# A helical minibinder against a Streptomyces RidA protein

The starting design was a helical minibinder of 94 residues, and it leaned its first two helices against a RidA family protein from Streptomyces. Every structure and outcome here was a computational prediction, and none came from an assay.

The target: MAEANMAVEEQGSPGTTFLVAPTADTDMMDKLGLGGAALAGDRLFAGAMAINLKTLARLEEAKTVADETRICLDSVKATLERGGGTLSDIAKMTCYASDQEHIPEMWRTLNDIFAPGPCPKRITLVAGIAGDCRVEFEILAVVPQEDGR

The starting binder: MTKKEDAIKALENALSNLEKFVEARKSPDSPDYINIYFNLIFLAKINKYLAEEDGLVSEEVVEFLSDNPDELTDEEVQQQIEIVKAEIERLKSS

In silico complex, binder last:
């Protein structure tokens, strides 16, 4: 591909490029003051929620905690692909649950998603989450770079 | 979902959070209060956008929704509840 076609959606401050998933509602993100993911050198920072920003409601397809977790990780995967990585490039993740009761299903689902590969280091917290979402994730990945970068 | 369905759902979510707000703020350190507070701030912005760009939510409703919910008295919260309820009914019947 031409080098111009490899450019990400927006350049940030020197050394940082901002990324959004293809399905992101960038208009609502701008209106609400919400940023997307960031690529700084070979470090990619991203978060995910299964939320409709026009209603602040959990996506209808997020019926179970497992569904919600998979939707979030699909979004993370898409963001990583925009930054040149894959789920296996995740070095660390923080998992948020709106209630402790959601944690076993969330964990089982994450284990299924990463199997049989190595699981990233993950920390789990109980916290208030926007809308009526039950889980939220943030990740740090180390993504492959082109030679000489 | 249609733009009208989105507006109704956003107002329903605002109503749900408003109905819980007076009791929730008695425990300001709880995850429940933090969640409700956060939702109210974002829903006020969402509804302002829907009124300004799409014209669906009336300017009267936007005038009363607040992105500073700590400033609301219990009476003002009840006023917002009634205004939001009326707007939901208006949208459903139009």
């Amino acid at each position: 591909m031409a080098e111009a076609n490899m450019a990400v959606e927006e350049q940030g401050s020197p050394g940082t490029t901002f990324l959004v998933a293809p399905t992101a509602d960038t208009d609502m993100m701008d209106k609400l003051g919400l940023g997307g993911a960031a690529l700084a050198g070979d470090r990619l920072f991203a978060g995910a929620m299964a939320i409709n920003l026009k209603t602040l409601a959990r996506l209808e397809e997020a019926k179970t905690v497992a569904d919600e977790t998979r939707i979030c990780l699909d979004s993370v995967k898409a963001t990583l692909e925009r930054g040149g990585g894959t789920l296996s490039d995740i070095a660390k993740m923080t998992c948020y649950a709106s209630d402790q009761e959601h944690i076993p299903e969330m964990w089982r689902t994450l284990n299924d998603i990463f199997a049989p590969g190595p699981c990233p280091k993950r920390i789990t917290l109980v916290a208030g989450i926007a809308g009526d979402c039950r889980v939220e994730f943030e990740i740090l990945a180390v993504v492959p770079q082109e030679d000489g970068r | 979902m249609t733009k009208k369905e989105d507006a109704i759902k956003a107002l329903e979510n605002a109503l749900s959070n408003l109905e819980k707000f007076v009791e929730a703020r008695k425990s300001p350190d709880s995850p429940d209060y933090i969640n409700i507070y956060f939702n109210l701030i974002f829903l006020a912005k969402i509804n302002k956008y829907l009124a300004e760009e799409d014209g669906l939510v009336s300017e009267e409703v936007v005038e009363f929704l607040s992105d500073n919910p700590d400033e609301l008295t219990d009476e003002e919260v009840q006023q917002q509840i009634e205004i939001v309820k009326a707007e939901i009914e208006r949208l459903k019947s139009s």

On the binder's first helix, Asp6 and Lys9 lay along the target loop that included Lys54, Thr55 and Ala57, while Asn13 hydrogen-bonded to that loop's backbone at Thr55. On its second helix, Asn35 and Asn39 bonded to the backbone of another target loop, at Ile129 and Gly131 respectively. The binder's Phe42, Leu43, Lys45 and Ile46 gathered around the target's Leu32 and Leu56. Farther along, its Tyr49 and Glu53 met the target's Asp27, Met28 and Lys31.

## Along the binder's second helix

The first design changed Ile46 to Leu, and it was expected to be a much weaker binder. Isoleucine had rested against the target's Leu32, Lys54 and Leu56, but with leucine no reliable bound structure emerged. The two residues have the same atoms and differ in where they branch, so shape presumably mattered here as well as hydrophobicity.

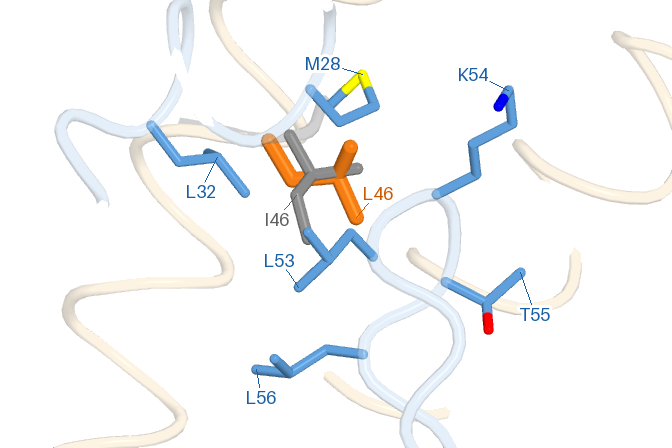
Ile46 to Leu near the target's Leu32, Lys54 and Leu56, with the old side chain gray, the new one orange and target residues blue. These views use one predicted model apiece and draw its polar contacts as dashes; the discussion ignores those that don't recur across predictions.

Next came Asn35 to Val, which was predicted to be beneficial. The hydrogen bond to the backbone of the target's Ile129 gave way to packing on its Gly128. Glycine leaves the backbone exposed, and a compact nonpolar group may have covered it without the cost of stripping water from an amide. This became the best design so far.

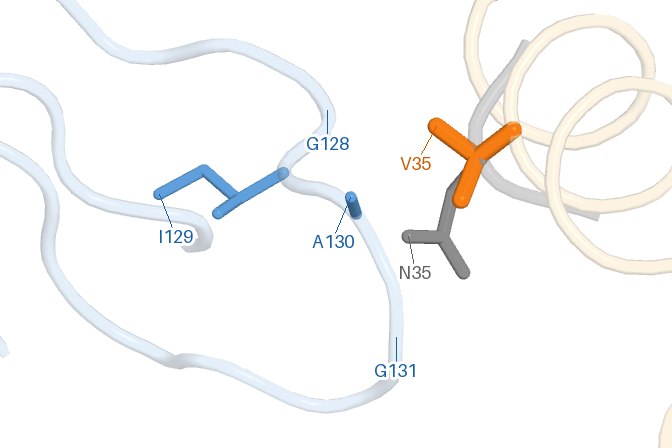
Asn35 to Val beside target residues Gly128 to Gly131.

Leu43 to Met was strongly disfavored by the calculation. The binder's leucine had packed against the target's Leu56, and the methionine design could not be placed with confidence. A longer, unbranched chain may have been a poor substitute for that compact contact.

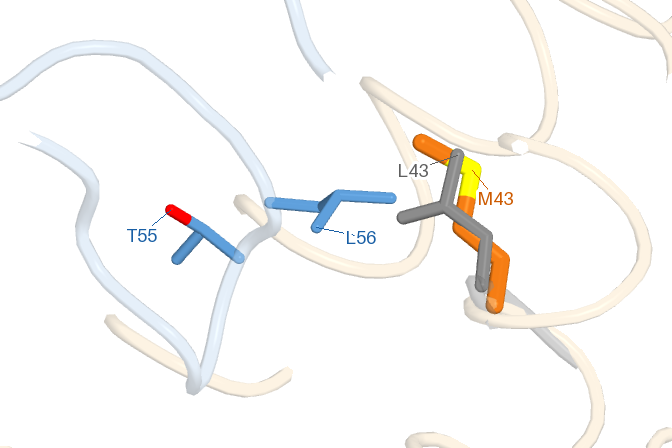
Leu43 to Met next to the target's Thr55 and Leu56.

## The two ends of the interface

On the first helix, Asp6 to Phe was predicted to be highly deleterious. Aspartate had sat against the target's Lys54 and Thr55, whereas phenylalanine left the binding mode uncertain. A bulky ring was plausibly ill suited to this polar edge, where an acid could complement the nearby lysine.

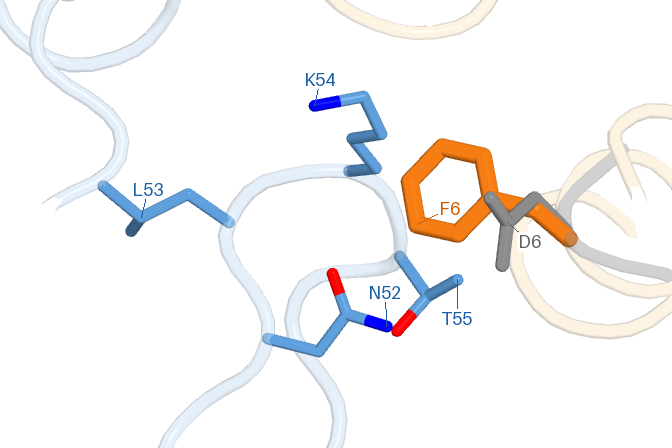
Asp6 to Phe, laid onto the earlier design's pose, near the target's Lys54 and Thr55.

One design combined Asp6 to Ser, Ile46 to Val and Tyr49 to Phe, and the calculation disfavored it heavily. It yielded no dependable pose. Each substitution took something away: a charge near the target's Lys54, a carbon beside its leucines, and the hydroxyl of a hydrogen-bonding tyrosine. Their separate effects could not be told apart.

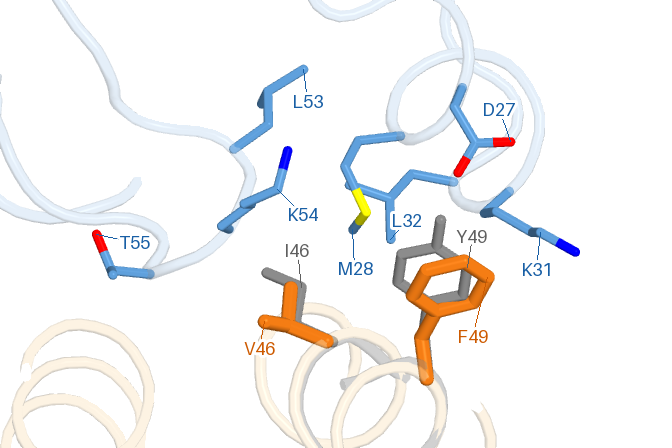
Ile46 to Val and Tyr49 to Phe, laid onto the earlier design's pose, with the target's Asp27, Met28, Lys31, Leu32 and Lys54.

## The glycine loop and the neighboring leucines

With Val35 to Gln, the design was expected to be a weaker binder. Where valine had touched the target's Gly128, glutamine packed on Ile129 and bonded to the backbone of both Ile129 and Gly131. The binder's Asn39 also gained packing on Gly131. Even so, both amides tried at position 35 had now ranked below valine, suggesting that their hydrogen bonds did not repay the loss of water and flexibility. Valine stayed.

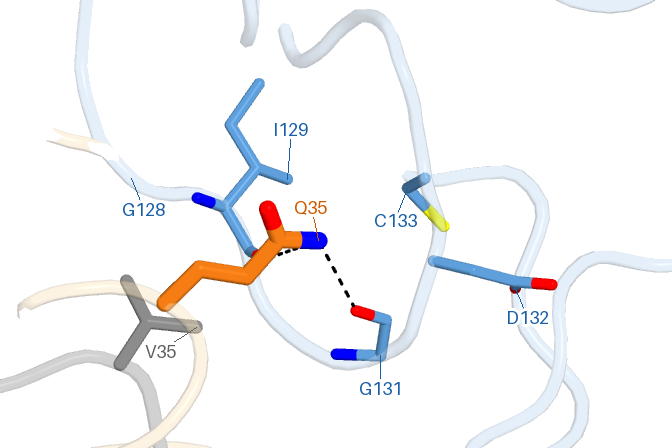
Val35 to Gln by the target's Gly128, Ile129 and Gly131.

A large loss in predicted binding followed from Asn39 to His. Histidine kept the packing on the target's Leu56 and the bond to its Gly131 backbone, and it also packed on Ala130 and Gly131. Elsewhere, the binder's Asp6 gained a bond to the target's Asn52, while its Phe42 lost touch with the target's Leu32. The larger ring may have shifted the binder, although the contacts did little to explain so large a drop.

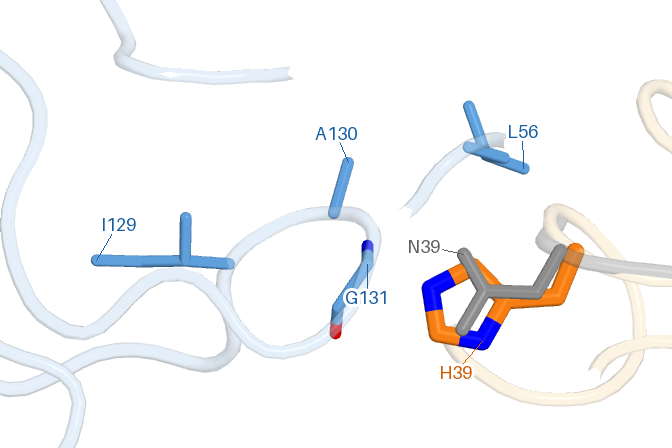
Asn39 to His among the target's Leu56, Ala130 and Gly131.

The calculation favored Phe42 to Met. In the best design so far, phenylalanine had reached the target's Leu32, Leu34 and Leu56, and methionine kept Leu32 and Leu56. Its flexible chain perhaps settled between those leucines more comfortably than a rigid ring. Met42 joined Val35 in the best design so far.

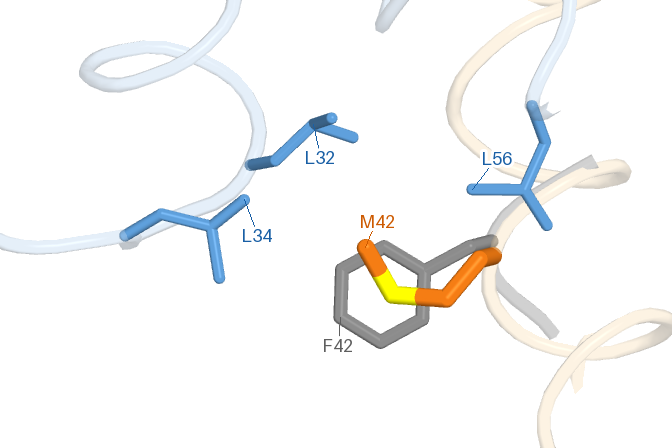
Phe42 to Met with the target's Leu32, Leu34 and Leu56.

## Around the target's Lys54 and Thr55

Ala10 to Ser was predicted to be deleterious. Both residues only grazed the target's Lys54 and Thr55, and the design even lost a like-charge approach between the binder's Glu53 and the target's Asp27. The contacts therefore offered no explanation, though serine's lower preference for helices may have played a part.

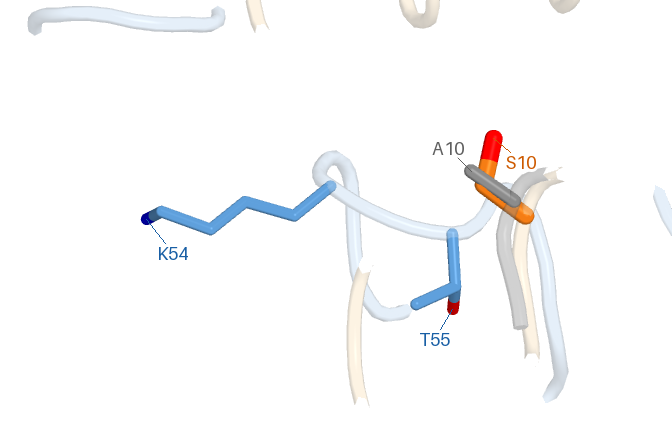
Ala10 to Ser near the target's Lys54 and Thr55.

The design carrying Leu43 to Tyr was expected to be a far weaker binder. Leucine's contact with the target's Leu56 was replaced by no arrangement that could be trusted. Since methionine had fared similarly, the position seemed to need leucine's particular size and shape.

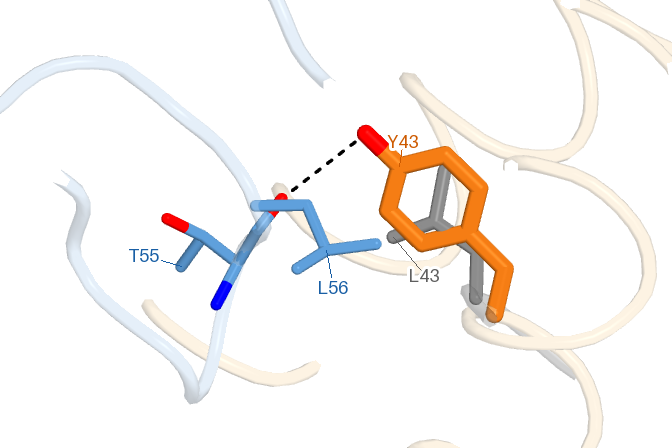
Leu43 to Tyr beside the target's Thr55 and Leu56.

Tyr49 to Arg met with a strongly unfavorable prediction. By this stage the tyrosine packed on the target's Lys31 and Leu32 and bonded to the backbone of Lys31. With arginine, the complex was no longer confidently modelled. Arginine can donate hydrogen bonds too, but it probably lacked the ring's packing surface, and it brought a positive charge toward a lysine.

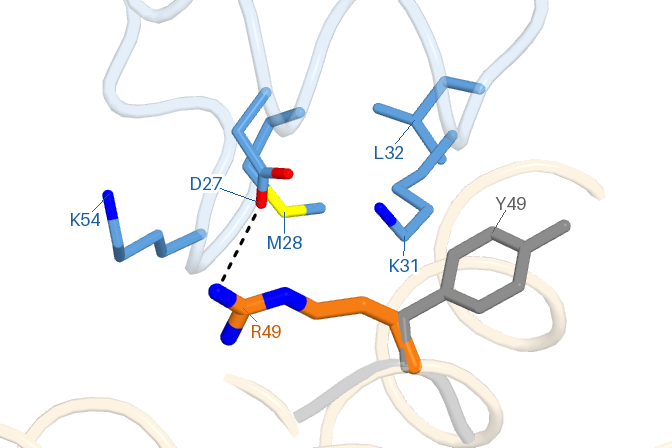
Tyr49 to Arg near the target's Asp27, Lys31 and Leu32.

Together, Ala10 to Ser, Ala44 to Leu and Ser93 to Asn were disfavored. Ser10 again only brushed the target, and positions 44 and 93 made no lasting contact before or after. The binder's Tyr49 lost its bond to the target's Lys31 and its packing on Leu32, and the binder's Leu50 left the target's Lys54. Ser10 had been disfavored alone and might have accounted for the result.

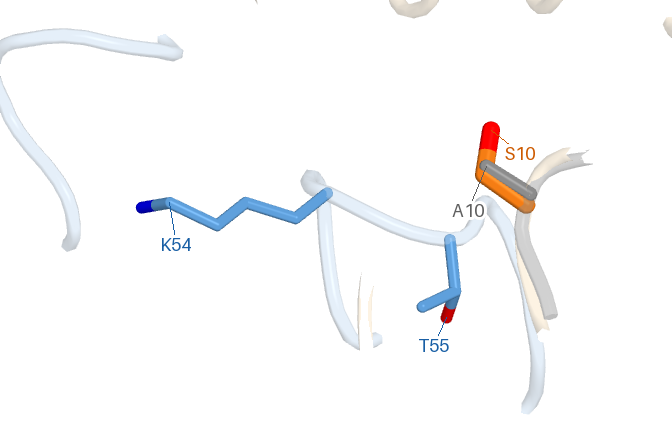
Ala10 to Ser with the target's Lys54 and Thr55.

Asp6 to Glu, Asn13 to Thr and Ser93 to Asn gave a design that was expected to be a stronger binder. Glutamate kept the acid beside the target's Lys54 but no longer touched Thr55. Threonine preserved the bond to the target's Thr55 backbone and added packing on Leu56, a dual role suited to its hydroxyl and methyl groups. Asn93 remained without steady target contact, and the binder's Ile46 lost a contact with the target's Met28. No single substitution could be credited, and all three passed into the best design so far.

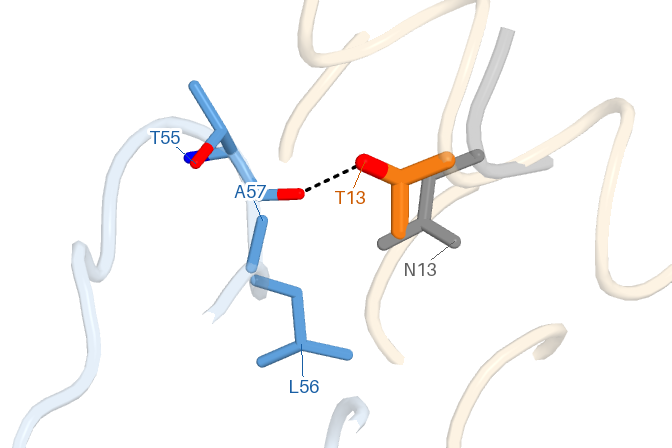
Asn13 to Thr against the target's Thr55, Leu56 and Ala57.

## Where the binder met the two loops

The prediction for Asn39 to Phe was sharply deleterious. Asparagine had packed on the target's Leu56 and Gly131 while bonding to the Gly131 backbone. The phenylalanine side chain could make no such bond, and the design found no convincing pose. Histidine had kept the bond and still fared badly, so ring size was probably part of the problem.

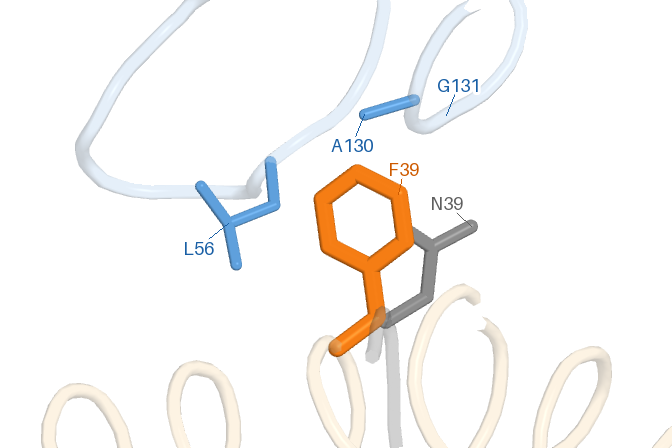
Asn39 to Phe near the target's Leu56, Ala130 and Gly131.

Changing Lys9 to Ile was expected to make a weaker binder. Both side chains packed on the target's Thr55, so the contacts did not distinguish them. Lysine's charge may simply have suited this edge better.

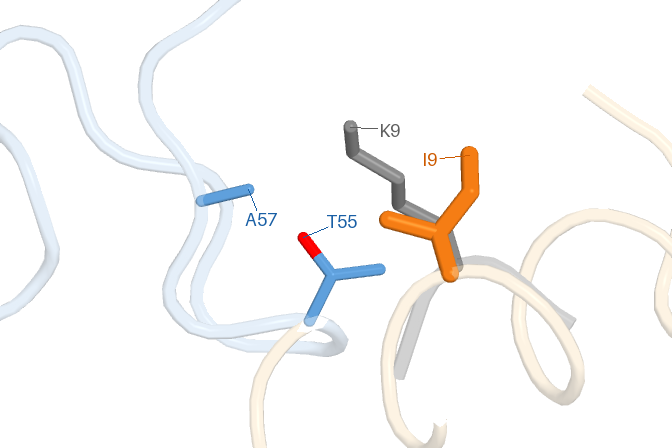
Lys9 to Ile by the target's Thr55 and Ala57.

A design with Ala10 to Leu, Met42 to Phe and Asn47 to Leu was strongly disfavored, and its placement on the target was unresolved. It added bulk where alanine had skimmed the target's Lys54 and Thr55, restored the ring beside its Leu32 and Leu56, and changed a residue with no steady target contact. Earlier designs had docked with Phe42, which cast suspicion on the new leucines or the combination, without singling out either.

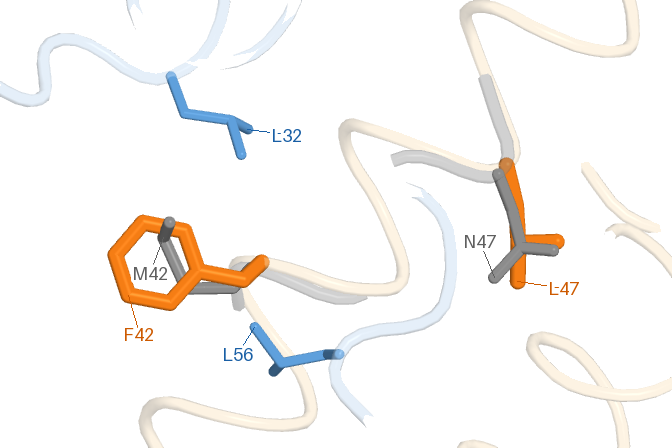
Met42 to Phe and Asn47 to Leu, laid onto the earlier design's pose, with the target's Leu32 and Leu56.

Asn39 to Phe, Leu43 to Asn and Leu50 to Ala were together predicted to be very deleterious. Phe39 packed on the target's Leu56 and Ala130 but lacked the Gly131 bond, Asn43 scarcely reached Leu56, and Ala50 gave up the contact with Lys54. The binder's Val35, Phe38 and Tyr49 also lost packing on the target's Gly128, Ala130 and Leu32, respectively. Phe39 alone had caused a large predicted loss, so the cost of the other two remained unknown.

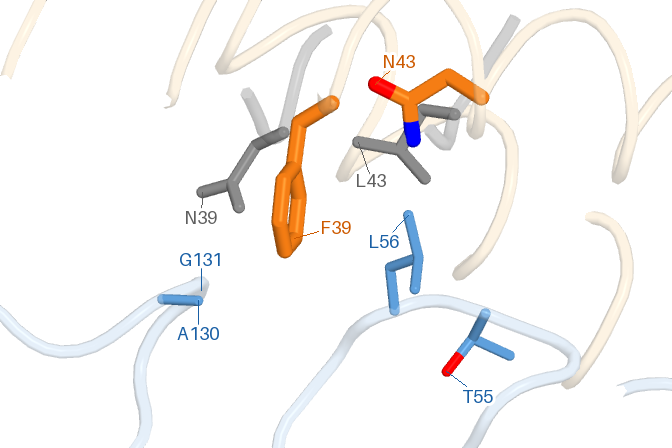
Asn39 to Phe and Leu43 to Asn with the target's Thr55, Leu56, Ala130 and Gly131.

With Lys9 to Glu, the design was expected to be a much weaker binder. Glutamate kept the packing on the target's Thr55, added a hydrogen bond to it and touched Ala57, but it came close to the target's Glu60. The binder's Ala10 gained packing on Thr55, while its Met42 and Tyr49 lost the target's Leu56 and Leu32, respectively. Repulsion from Glu60 would fit the order seen at position 9: positive first, neutral next and negative last.

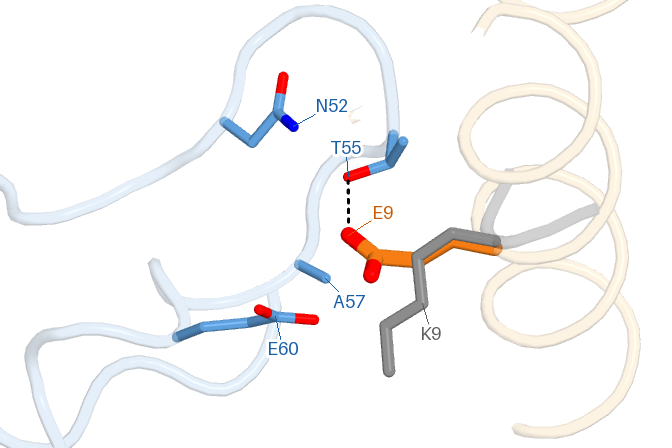
Lys9 to Glu near the target's Thr55, Ala57 and Glu60.

## What the predictions favored

The best design overall carried Asp6 to Glu, Asn13 to Thr, Asn35 to Val, Phe42 to Met and Ser93 to Asn. It was expected to be a much stronger binder than the starting design, and its interface was modelled with confidence.

The final binder: MTKKEEAIKALETALSNLEKFVEARKSPDSPDYIVIYFNLIMLAKINKYLAEEDGLVSEEVVEFLSDNPDELTDEEVQQQIEIVKAEIERLKNS

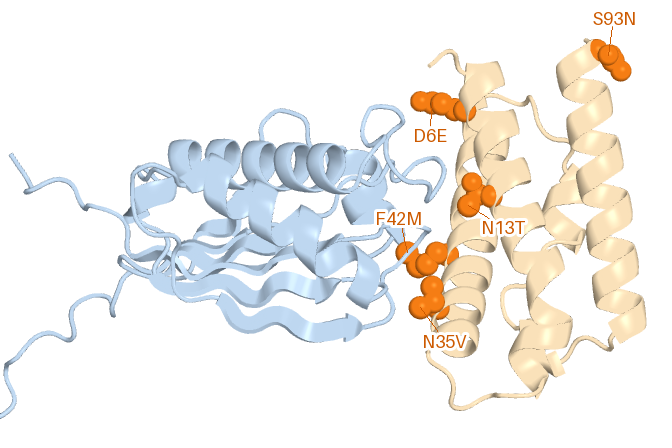
The final complex, with the target pale blue, the binder pale orange and side chains that differ from the start as orange spheres.

Around the target's Leu32 and Leu56, the predictions favored closely fitted nonpolar side chains on the binder: flexible Met42, Leu43 and beta-branched Ile46. The binder's Lys45, Tyr49 and Leu50 bordered this patch, with the tyrosine supplying both packing and a backbone hydrogen bond. At the target's Gly128 to Gly131 loop, they favored a compact nonpolar Val35 and a small, hydrogen-bonding Asn39, with Phe38 lying alongside.

On the binder's first helix, the preferred set was an acid at position 6 near the target's Lys54, lysine at 9, alanine at 10, and a residue at 13 that could bond to the target's Thr55 backbone. Glu6 and Thr13 were supported only as part of a combination.

The calculations argued against rings at binder positions 6, 39 and 43, arginine at 49, and an acid near the target's Glu60. They also counseled caution with seemingly conservative swaps at 43 and 46, and with adding hydrogen bonds at the expense of a close fit.